A binder for this site has to combine greasy and polar chemistry. On the target, 2-amino-4-hydroxy-6-hydroxymethyldihydropteridine diphosphokinase, a bacterial enzyme of folate synthesis, leucines and an exposed tryptophan lie among charged and hydrogen-bonding groups that are costly to bury without a partner. The binder is a nanobody, numbered sequentially along its chain, as is the target. All structures and binding effects here are computed, not measured, and may be mistaken.

Target sequence: MIFIGLGSSVGDAQAYFDQAQKLLKISSIEVLQQSKPLRNPPQGGVAKNEFTNAVWEIAFPETKWEKINWILLPKWRREKLKALKLLKILQSCENVCARSREKRWDDRTLDLDILMFHAIRINSHHLTIPHPLIPERNFVLLPWQELVDKNFEIPKFGKISDLIQRLND

Starting nanobody: EVQLVESGGGLVQAGGSLRLSCAASGSFFSISPVGWYRQAPGKQRVVVASINVFGDTEYSNSVKGRFTISRDNAKNTVYLQMNSLKPEDTAVYYCWLGLGLGSDYWGQGTQVTVSS

Predicted starting complex, target first:
């Protein structure tokens, strides 16, 4: 199971989410499930715009070329390589959406973050998976809970229901 | 929490150069895209340059060929080398770090003034 977080602070967040889905499909990434968009008040004292957040479950299978060229690699290394490819694709999608160029700083067209990539843990200088801020963000956990069982466990962090309850305490 | 501290601003004559630095506290710098924005008097804050975790850079059209962004993950620092400065580059320059999941961090800003 692969989960990504989405965010946009522009007025038509759904248009950017729809564009992201089209761009991901070009890279052979299928969206399996989508949470309802969650509107949030601005976070961090300078921002003026509300954020819209969502969580998607995606499929990103190995290509035929990858299966052949990675045949000698252990599963954890193949998954790490695939996660790094996903990161690069997500950043490319953000850049396409941000090509409005001289846009205002307080407008985020599209943010895409890897939340979880199967059961792996990555802590490299390029990438940390699961995302380190998951336990601190109700606007990630609440949309995510729509897509999974109440007993769903996030690697490193434990049950999603427990994480949500800790934020309410 | 991430704190960002800019330095290197000042007064410079047109055609001159400045190098801005932004030091980040905390352990998330290397996994985050980082960049520079600027706000001229009476204008909105706009992007100048950004650099992702892979070292890919993006520049606004107004600064392409004159400005260079770089990062040093060992020092948790992002730089902006500004060459061939013009009076229109006069602004407060802000460091930005995008940790994701709604977590944008900003510095307090450093003034750059380009005299004719």
């Amino acid at each position: 199971m692969i989960f990504i977080g989405l965010g946009s602070s522009v007025g038509d967040a759904q248009a950017y989410f729809d564009q992201a889905q089209k761009l991901l499909k070009i890279s052979s990434i299928e969206v399996l499930q989508q949470s309802k968009p969650l509107r949030n008040p601005p976070q961090g004292g300078v921002a003026k715009n509300e954020f819209t957040n969502a969580v998607w479950e995606i499929a990103f299978p190995e290509t035929k070329w990858e299966k052949i060229n990675w045949i000698l690699l252990p599963k954890w290394r193949r998954e790490k390589l695939k996660a790094l490819k996903l990161l690069k694709i997500l950043q490319s999608c953000e850049n396409v959406c941000a090509r409005s160029r001289e846009k205002r700083w307080d407008d985020r067209t599209l943010d895409l973050d890897i939340l979880m990539f199967h059961a792996i843990r990555i802590n490299s200088h390029h990438l940390t998976i699961p995302h380190p801020l998951i336990p601190e963000r109700n606007f990630v956990l609440l949309p995510w809970q729509e897509l999974v069982d109440k007993n769903f466990e996030i690697p490193k962090f434990g049950k999603i229901s427990d994480l949500i309850q800790r934020l309410n305490d | 929490e991430v704190q960002l501290v800019e330095s290197g601003g000042g007064l410079v004559q047109a055609g001159g150069s400045l190098r801005l630095s932004c030091a980040a506290s905390g352990s998330f710098f290397s996994i985050s895209p980082v960049g520079w924005y600027r706000q001229a008097p009476g204008k909105q804050r706009v992007v100048v340059a950004s650099i992702n975790v892979f070292g890919d850079t993006e520049y606004s059209n107004s600064v392409k060929g004159r400005f260079t962004i770089s990062r040093d993950n060992a020092k948790n620092t992002v730089y902006l080398q500004m060459n061939s400065l013009k009076p229109e580059d006069t602004a407060v320059y802000y460091c930005w770090l995008g940790l994701g999941l709604g977590s944008d961090y900003w510095g307090q800003g450093t003034q750059v003034t380009v005299s004719s």

Each candidate carries one mutation and is compared with the baseline, the best design up to that point.

## Alanine at 103

The first candidate has alanine in place of Ser103, a CDR3 residue that hydrogen-bonds to the target's Arg137. It is predicted to bind better and becomes the baseline. Alanine only grazes the target's Leu133 and Arg137, so the lost hydrogen bond may have been worth little more than the cost of taking the hydroxyl out of water.

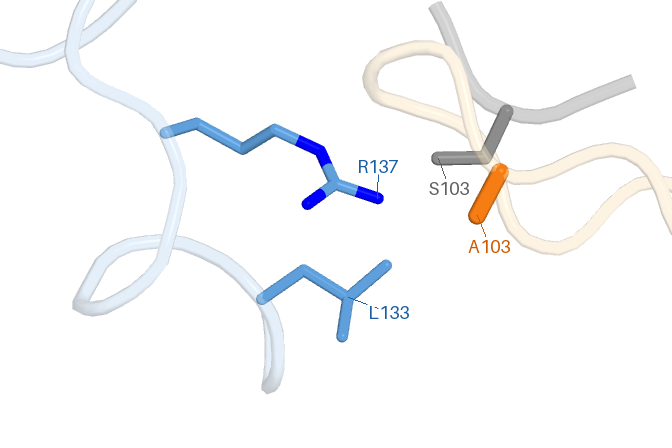
Alanine in place of Ser103 near Leu133 and Arg137, with the old side chain gray, the new one orange and target residues blue. The close-ups each come from a single predicted structure, whose polar contacts are dashed; a bond that most other predictions lack is treated as absent in the text.

## Aspartate at 54

In CDR2, Phe54 rests against the target's Leu87, Lys88, Gln91 and His126. With aspartate in its place, predicted affinity falls sharply, and no reliable binding pose emerges. A short, charged side chain probably cannot cover the surface that the ring does.

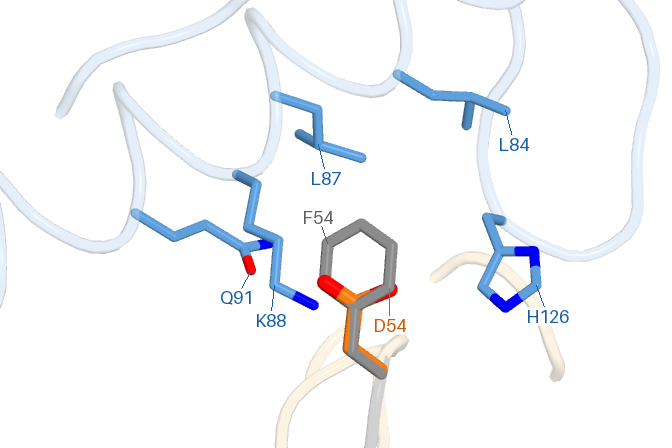
Aspartate in place of Phe54, overlaid on the earlier pose, with the target's Leu84, Leu87, Lys88, Gln91 and His126.

## Isoleucine at 28

Next comes isoleucine in place of Phe28, the CDR1 residue lying against the target's Pro132. The modelled interface deteriorates severely, leaving the pose uncertain. Aromatic rings stack well on proline, and a branched aliphatic chain may be a poor substitute.

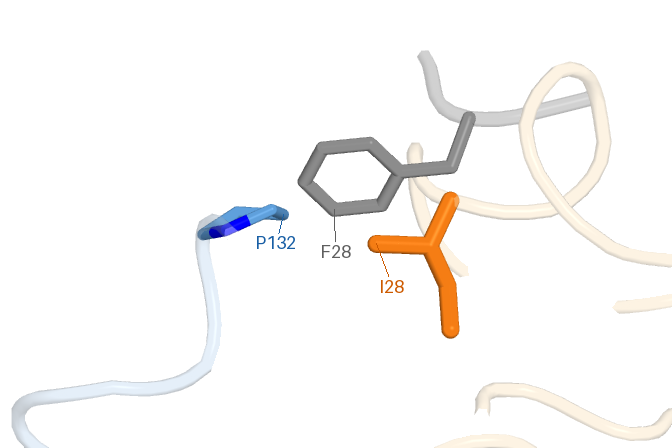
Isoleucine in place of Phe28, beside the target's Pro132.

## Asparagine at 98

Gly98 in CDR3 has no lasting contact with the target. With asparagine in its place, predicted affinity is essentially unchanged, and the baseline stays. The new side chain finds no steady partner either, although the binder's Ile31 now touches the target's His125.

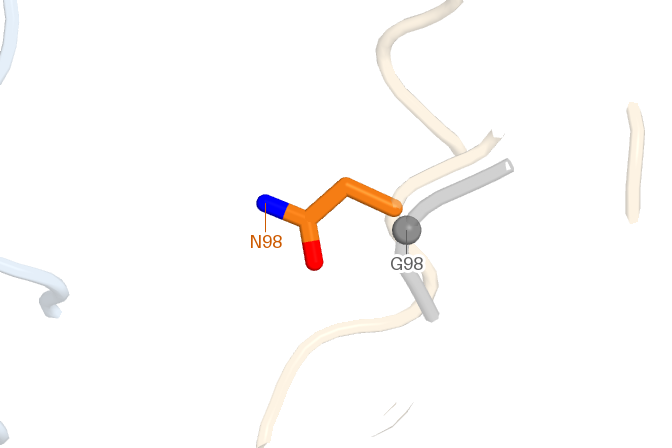
Asparagine in place of Gly98, with no target residue near enough to draw.

## Glutamine at 30

This candidate has glutamine in place of Ser30, which hydrogen-bonds from CDR1 to the backbone of the target's His125. It is predicted to bind worse. Glutamine touches His125 but loses the bond, perhaps because its polar end reaches too far.

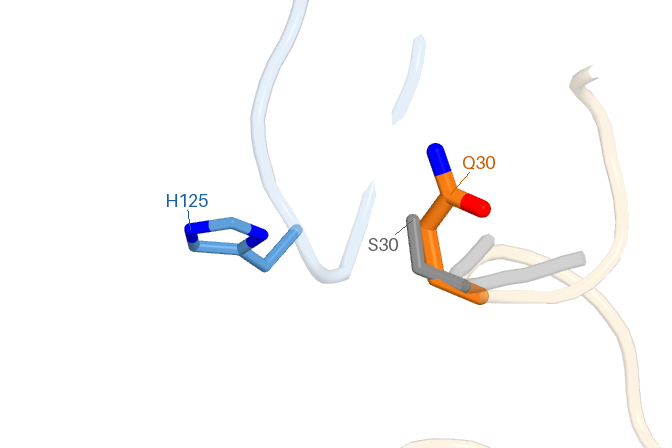
Glutamine in place of Ser30, beside the target's His125.

## Glutamine at 54

Glutamine in place of Phe54 sets a neutral amide where the ring meets the target's Leu87, Lys88, Gln91 and His126. The modelled interface deteriorates. The nanobody adopts a different pose, with glutamine against the target's His125, which suggests that removing the ring is harmful even without adding a charge.

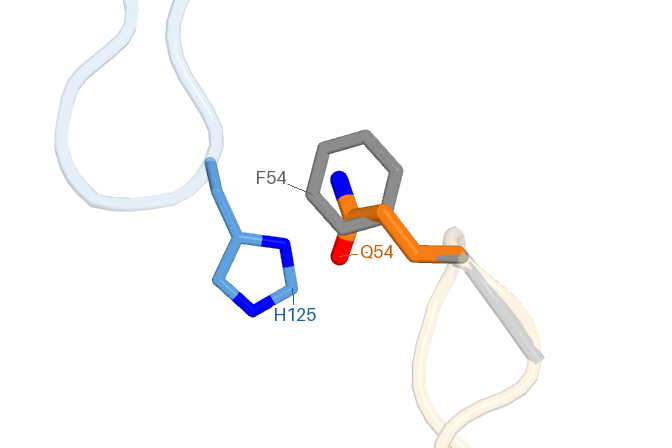
Glutamine in place of Phe54 near the target's His125, with the old binder overlaid on the new pose.

## Leucine at 52

Asn52 in CDR2 hydrogen-bonds to the target's Gln91. The candidate with leucine in its place is predicted to bind far worse, and has no dependable pose. Leucine is similar in size but cannot make that bond, so the amide is probably what matters.

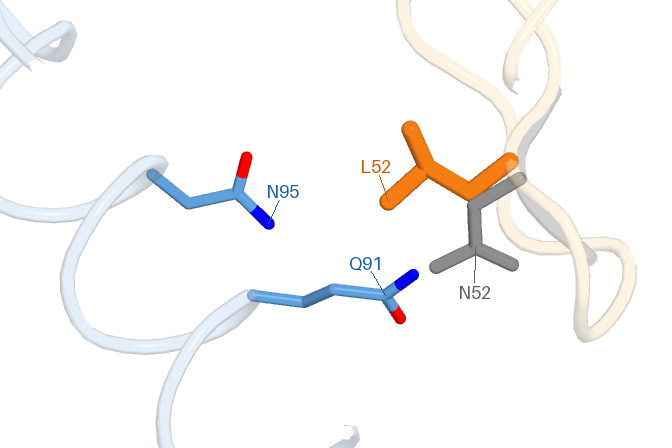
Leucine in place of Asn52, near the target's Gln91 and Asn95.

## Phenylalanine at 31

Here the mutation is phenylalanine in place of Ile31, a CDR1 residue nestled against the target's His126 and Leu127. Predicted affinity drops steeply. With no trustworthy pose to inspect, crowding by the larger ring is only a plausible explanation.

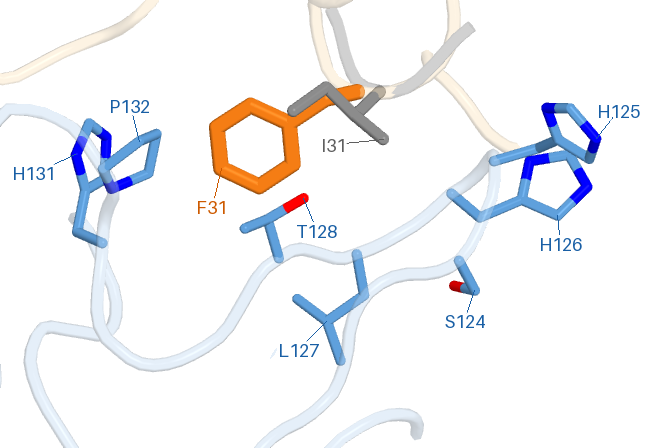
Phenylalanine in place of Ile31, with the target's Ser124 through Thr128, His131 and Pro132.

## Proline at 28

Proline in place of Phe28 changes the contact with the target's Pro132 again. This candidate is predicted to bind much worse, and its placement is unresolved. Proline may distort the loop, but the simpler inference, which also fits isoleucine, is that this position needs its aromatic ring.

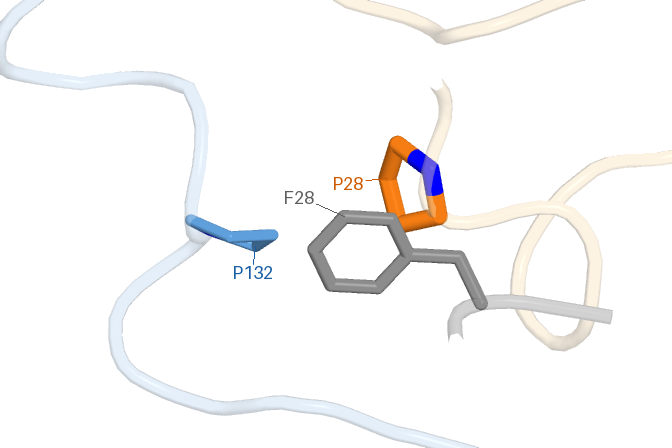
Proline in place of Phe28, beside the target's Pro132.

## Lysine at 33

Pro33 in CDR1 makes no consistent contact with the target. With lysine in its place, the modelled interface improves greatly, and this candidate becomes the baseline. Lysine hydrogen-bonds to the target's Asn95, while the binder's Asn52 and Glu58 gain packing against Gln91 and Asn95, respectively. The long side chain appears to reach a helix that proline could not.

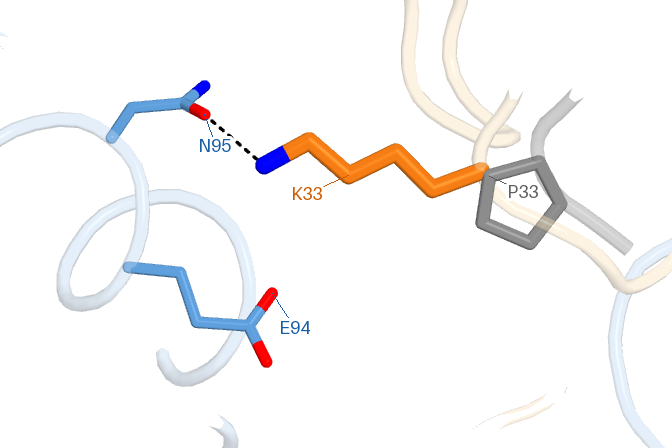
Lysine in place of Pro33, near the target's Glu94 and Asn95.

## Leucine at 58

Glu58 in CDR2 touches the target's Asn95 and forms a salt bridge with its Arg99. With leucine in place of Glu58, predicted affinity rises, and the mutation is carried forward. Leucine keeps the Asn95 contact and gives up Arg99, while the binder's Lys33 gains a salt bridge with the target's Glu94. Removing a nearby acid may free the lysine to pair across the interface.

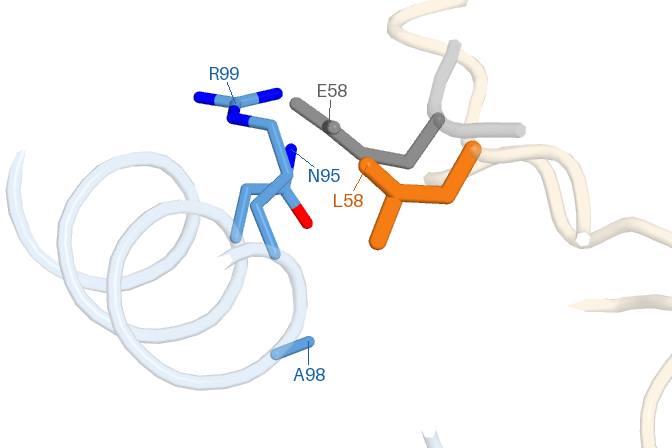
Leucine in place of Glu58, with the target's Asn95, Ala98 and Arg99.

## Aspartate at 54 on the current baseline

Aspartate in place of Phe54 returns, now that the ring touches the target's Leu84 as well as Leu87, Lys88, Gln91 and His126. The candidate is predicted to bind far worse. Aspartate forms a salt bridge with Lys88, but the pose shifts, and the binder's Tyr37, Arg45 and Val47 lose framework contacts with the target's Trp105 and Lys103. An ion pair apparently cannot replace the ring's broad packing.

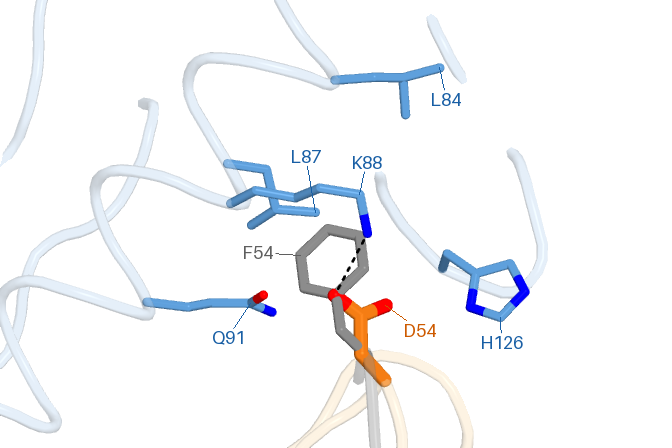
Aspartate in place of Phe54, with the target's Leu84, Leu87, Lys88, Gln91 and His126.

## Methionine at 101

Leu101 in CDR3 sits in a pocket lined by the target's Asp113, Leu115, His131, Leu133, Ile134, Arg137 and Val140, with backbone hydrogen bonds to Asp113 and Arg137. With methionine in its place, predicted affinity falls. The same contacts persist, so they do not explain the loss; branched, less flexible leucine may simply fit more snugly.

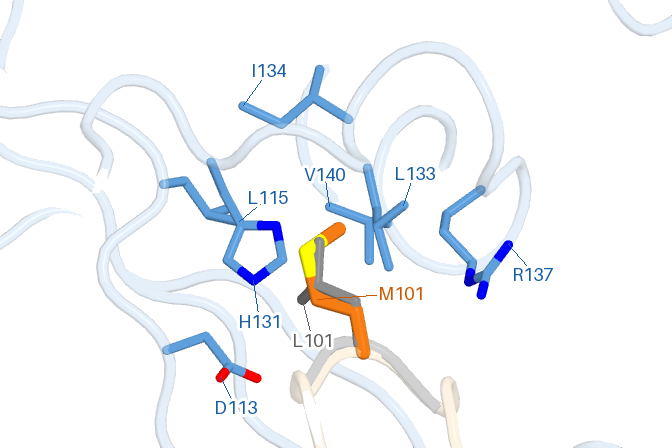
Methionine in place of Leu101, among the target's Asp113, Leu115, His131, Leu133, Ile134, Arg137 and Val140.

## Glutamine at 33

The next mutation is glutamine in place of Lys33, the salt-bridge partner of the target's Glu94. The modelled interface deteriorates. Glutamine holds no stable contact, suggesting that lysine's charge and reach count for more than polarity alone.

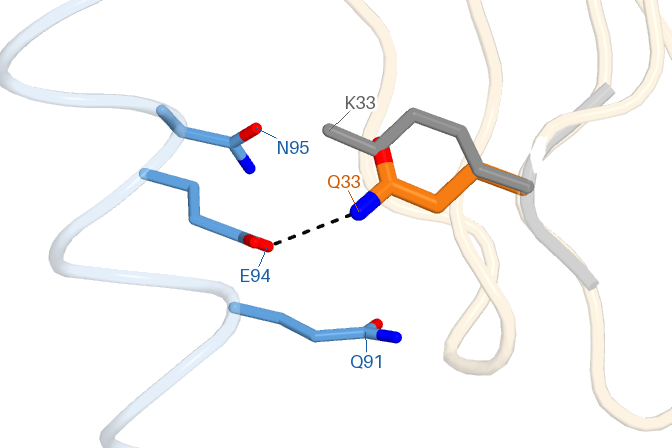
Glutamine in place of Lys33, near the target's Gln91, Glu94 and Asn95.

## Serine at 101

Serine in place of Leu101 puts a small hydroxyl in the pocket around the target's Leu115, Leu133 and Val140. Predicted affinity falls a long way. Serine makes hydrogen bonds with the target's Asp113 and Asn53, but the hydrophobic packing disappears and the pose moves. Framework contacts with the target's Trp105 are lost, and the binder's Asp104 comes close to the target's like-charged Asp111. Filling the pocket seems to steady the whole interface.

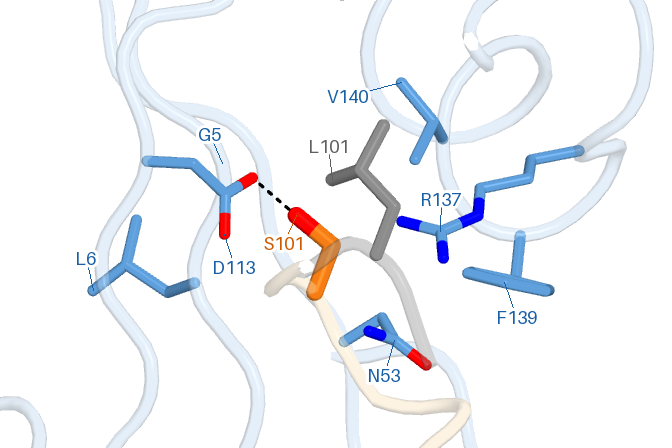
Serine in place of Leu101, with the target's Gly5, Leu6, Asn53, Asp113, Arg137, Phe139 and Val140.

## Lysine at 99

Leu99 in CDR3 leans on the target's Leu133 and makes a backbone hydrogen bond to His131. A candidate with lysine in its place is predicted to bind worse. Both contacts survive, but the binder's Arg45 and Val47 lose their hold on the target's Trp105 and Lys103. A charge beside Leu133 may be unwelcome, though the link to those distant losses is unclear.

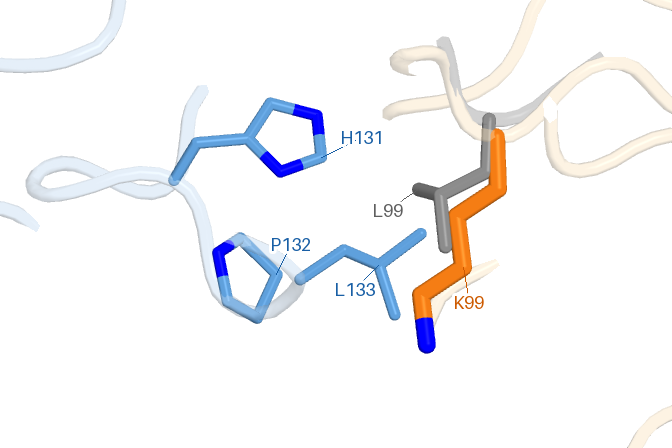
Lysine in place of Leu99, with the target's His131, Pro132 and Leu133.

## Methionine at 54

Methionine in place of Phe54 offers a flexible, nonpolar chain to the target's Leu84, Leu87, Lys88, Gln91 and His126. The modelled interface deteriorates. Methionine packs only against Lys88, with a backbone hydrogen bond to Gln91, and the binder's Arg45 loses its backbone bond to the target's Trp105. Taken with aspartate and glutamine, this points to a need for a broad, flat ring.

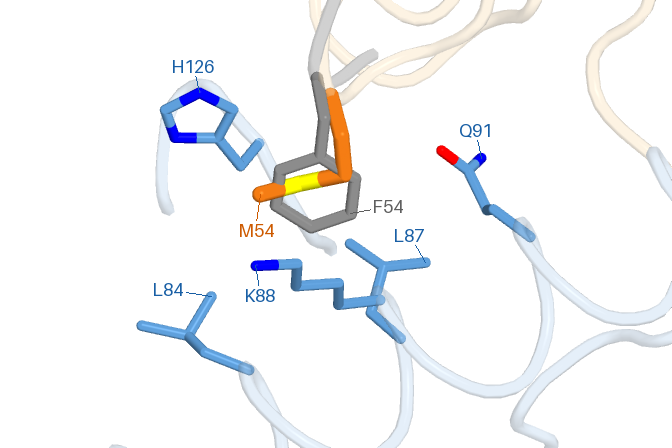
Methionine in place of Phe54, with the target's Leu84, Leu87, Lys88, Gln91 and His126.

## What this target wants

The best design combines alanine in place of Ser103, lysine in place of Pro33 and leucine in place of Glu58. It is predicted to bind far better than the starting nanobody, with a confidently modelled interface.

Final nanobody: EVQLVESGGGLVQAGGSLRLSCAASGSFFSISKVGWYRQAPGKQRVVVASINVFGDTLYSNSVKGRFTISRDNAKNTVYLQMNSLKPEDTAVYYCWLGLGLGADYWGQGTQVTVSS

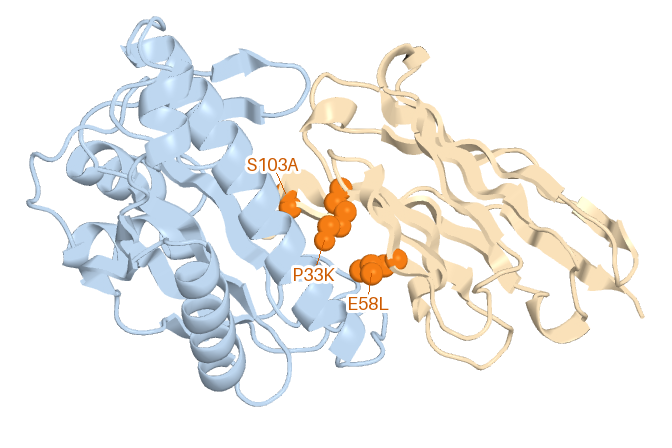
The final complex, with the target pale blue, the binder pale orange and the mutated side chains as orange spheres.

The predictions favor closely fitted hydrophobic side chains on the binder: phenylalanine at 54 against the helix bearing Leu87, phenylalanine at 28 on Pro132, isoleucine at 31 against His126 and Leu127, leucine at 99 on Leu133, and leucine at 101 in the pocket beside it.

They favor polar groups where length and chemistry match a target partner: Lys33 with Glu94, Asn52 with Gln91, and Ser30 with the His125 backbone. Nonpolar residues do better at 58 and 103, even at the price of a salt bridge or hydrogen bond. The best model also retains framework contacts with the target's Lys103 through Trp105, and a salt bridge from the binder's Asp104 to the target's Arg108, although none was mutated directly.

The predictions argue against removing either aromatic ring, enlarging positions 30 or 31, losing the polar partners at 33 and 52, or trading the CDR3 leucines for more flexible or polar residues. In these models, a new polar bond does not repay the loss of well-fitted packing.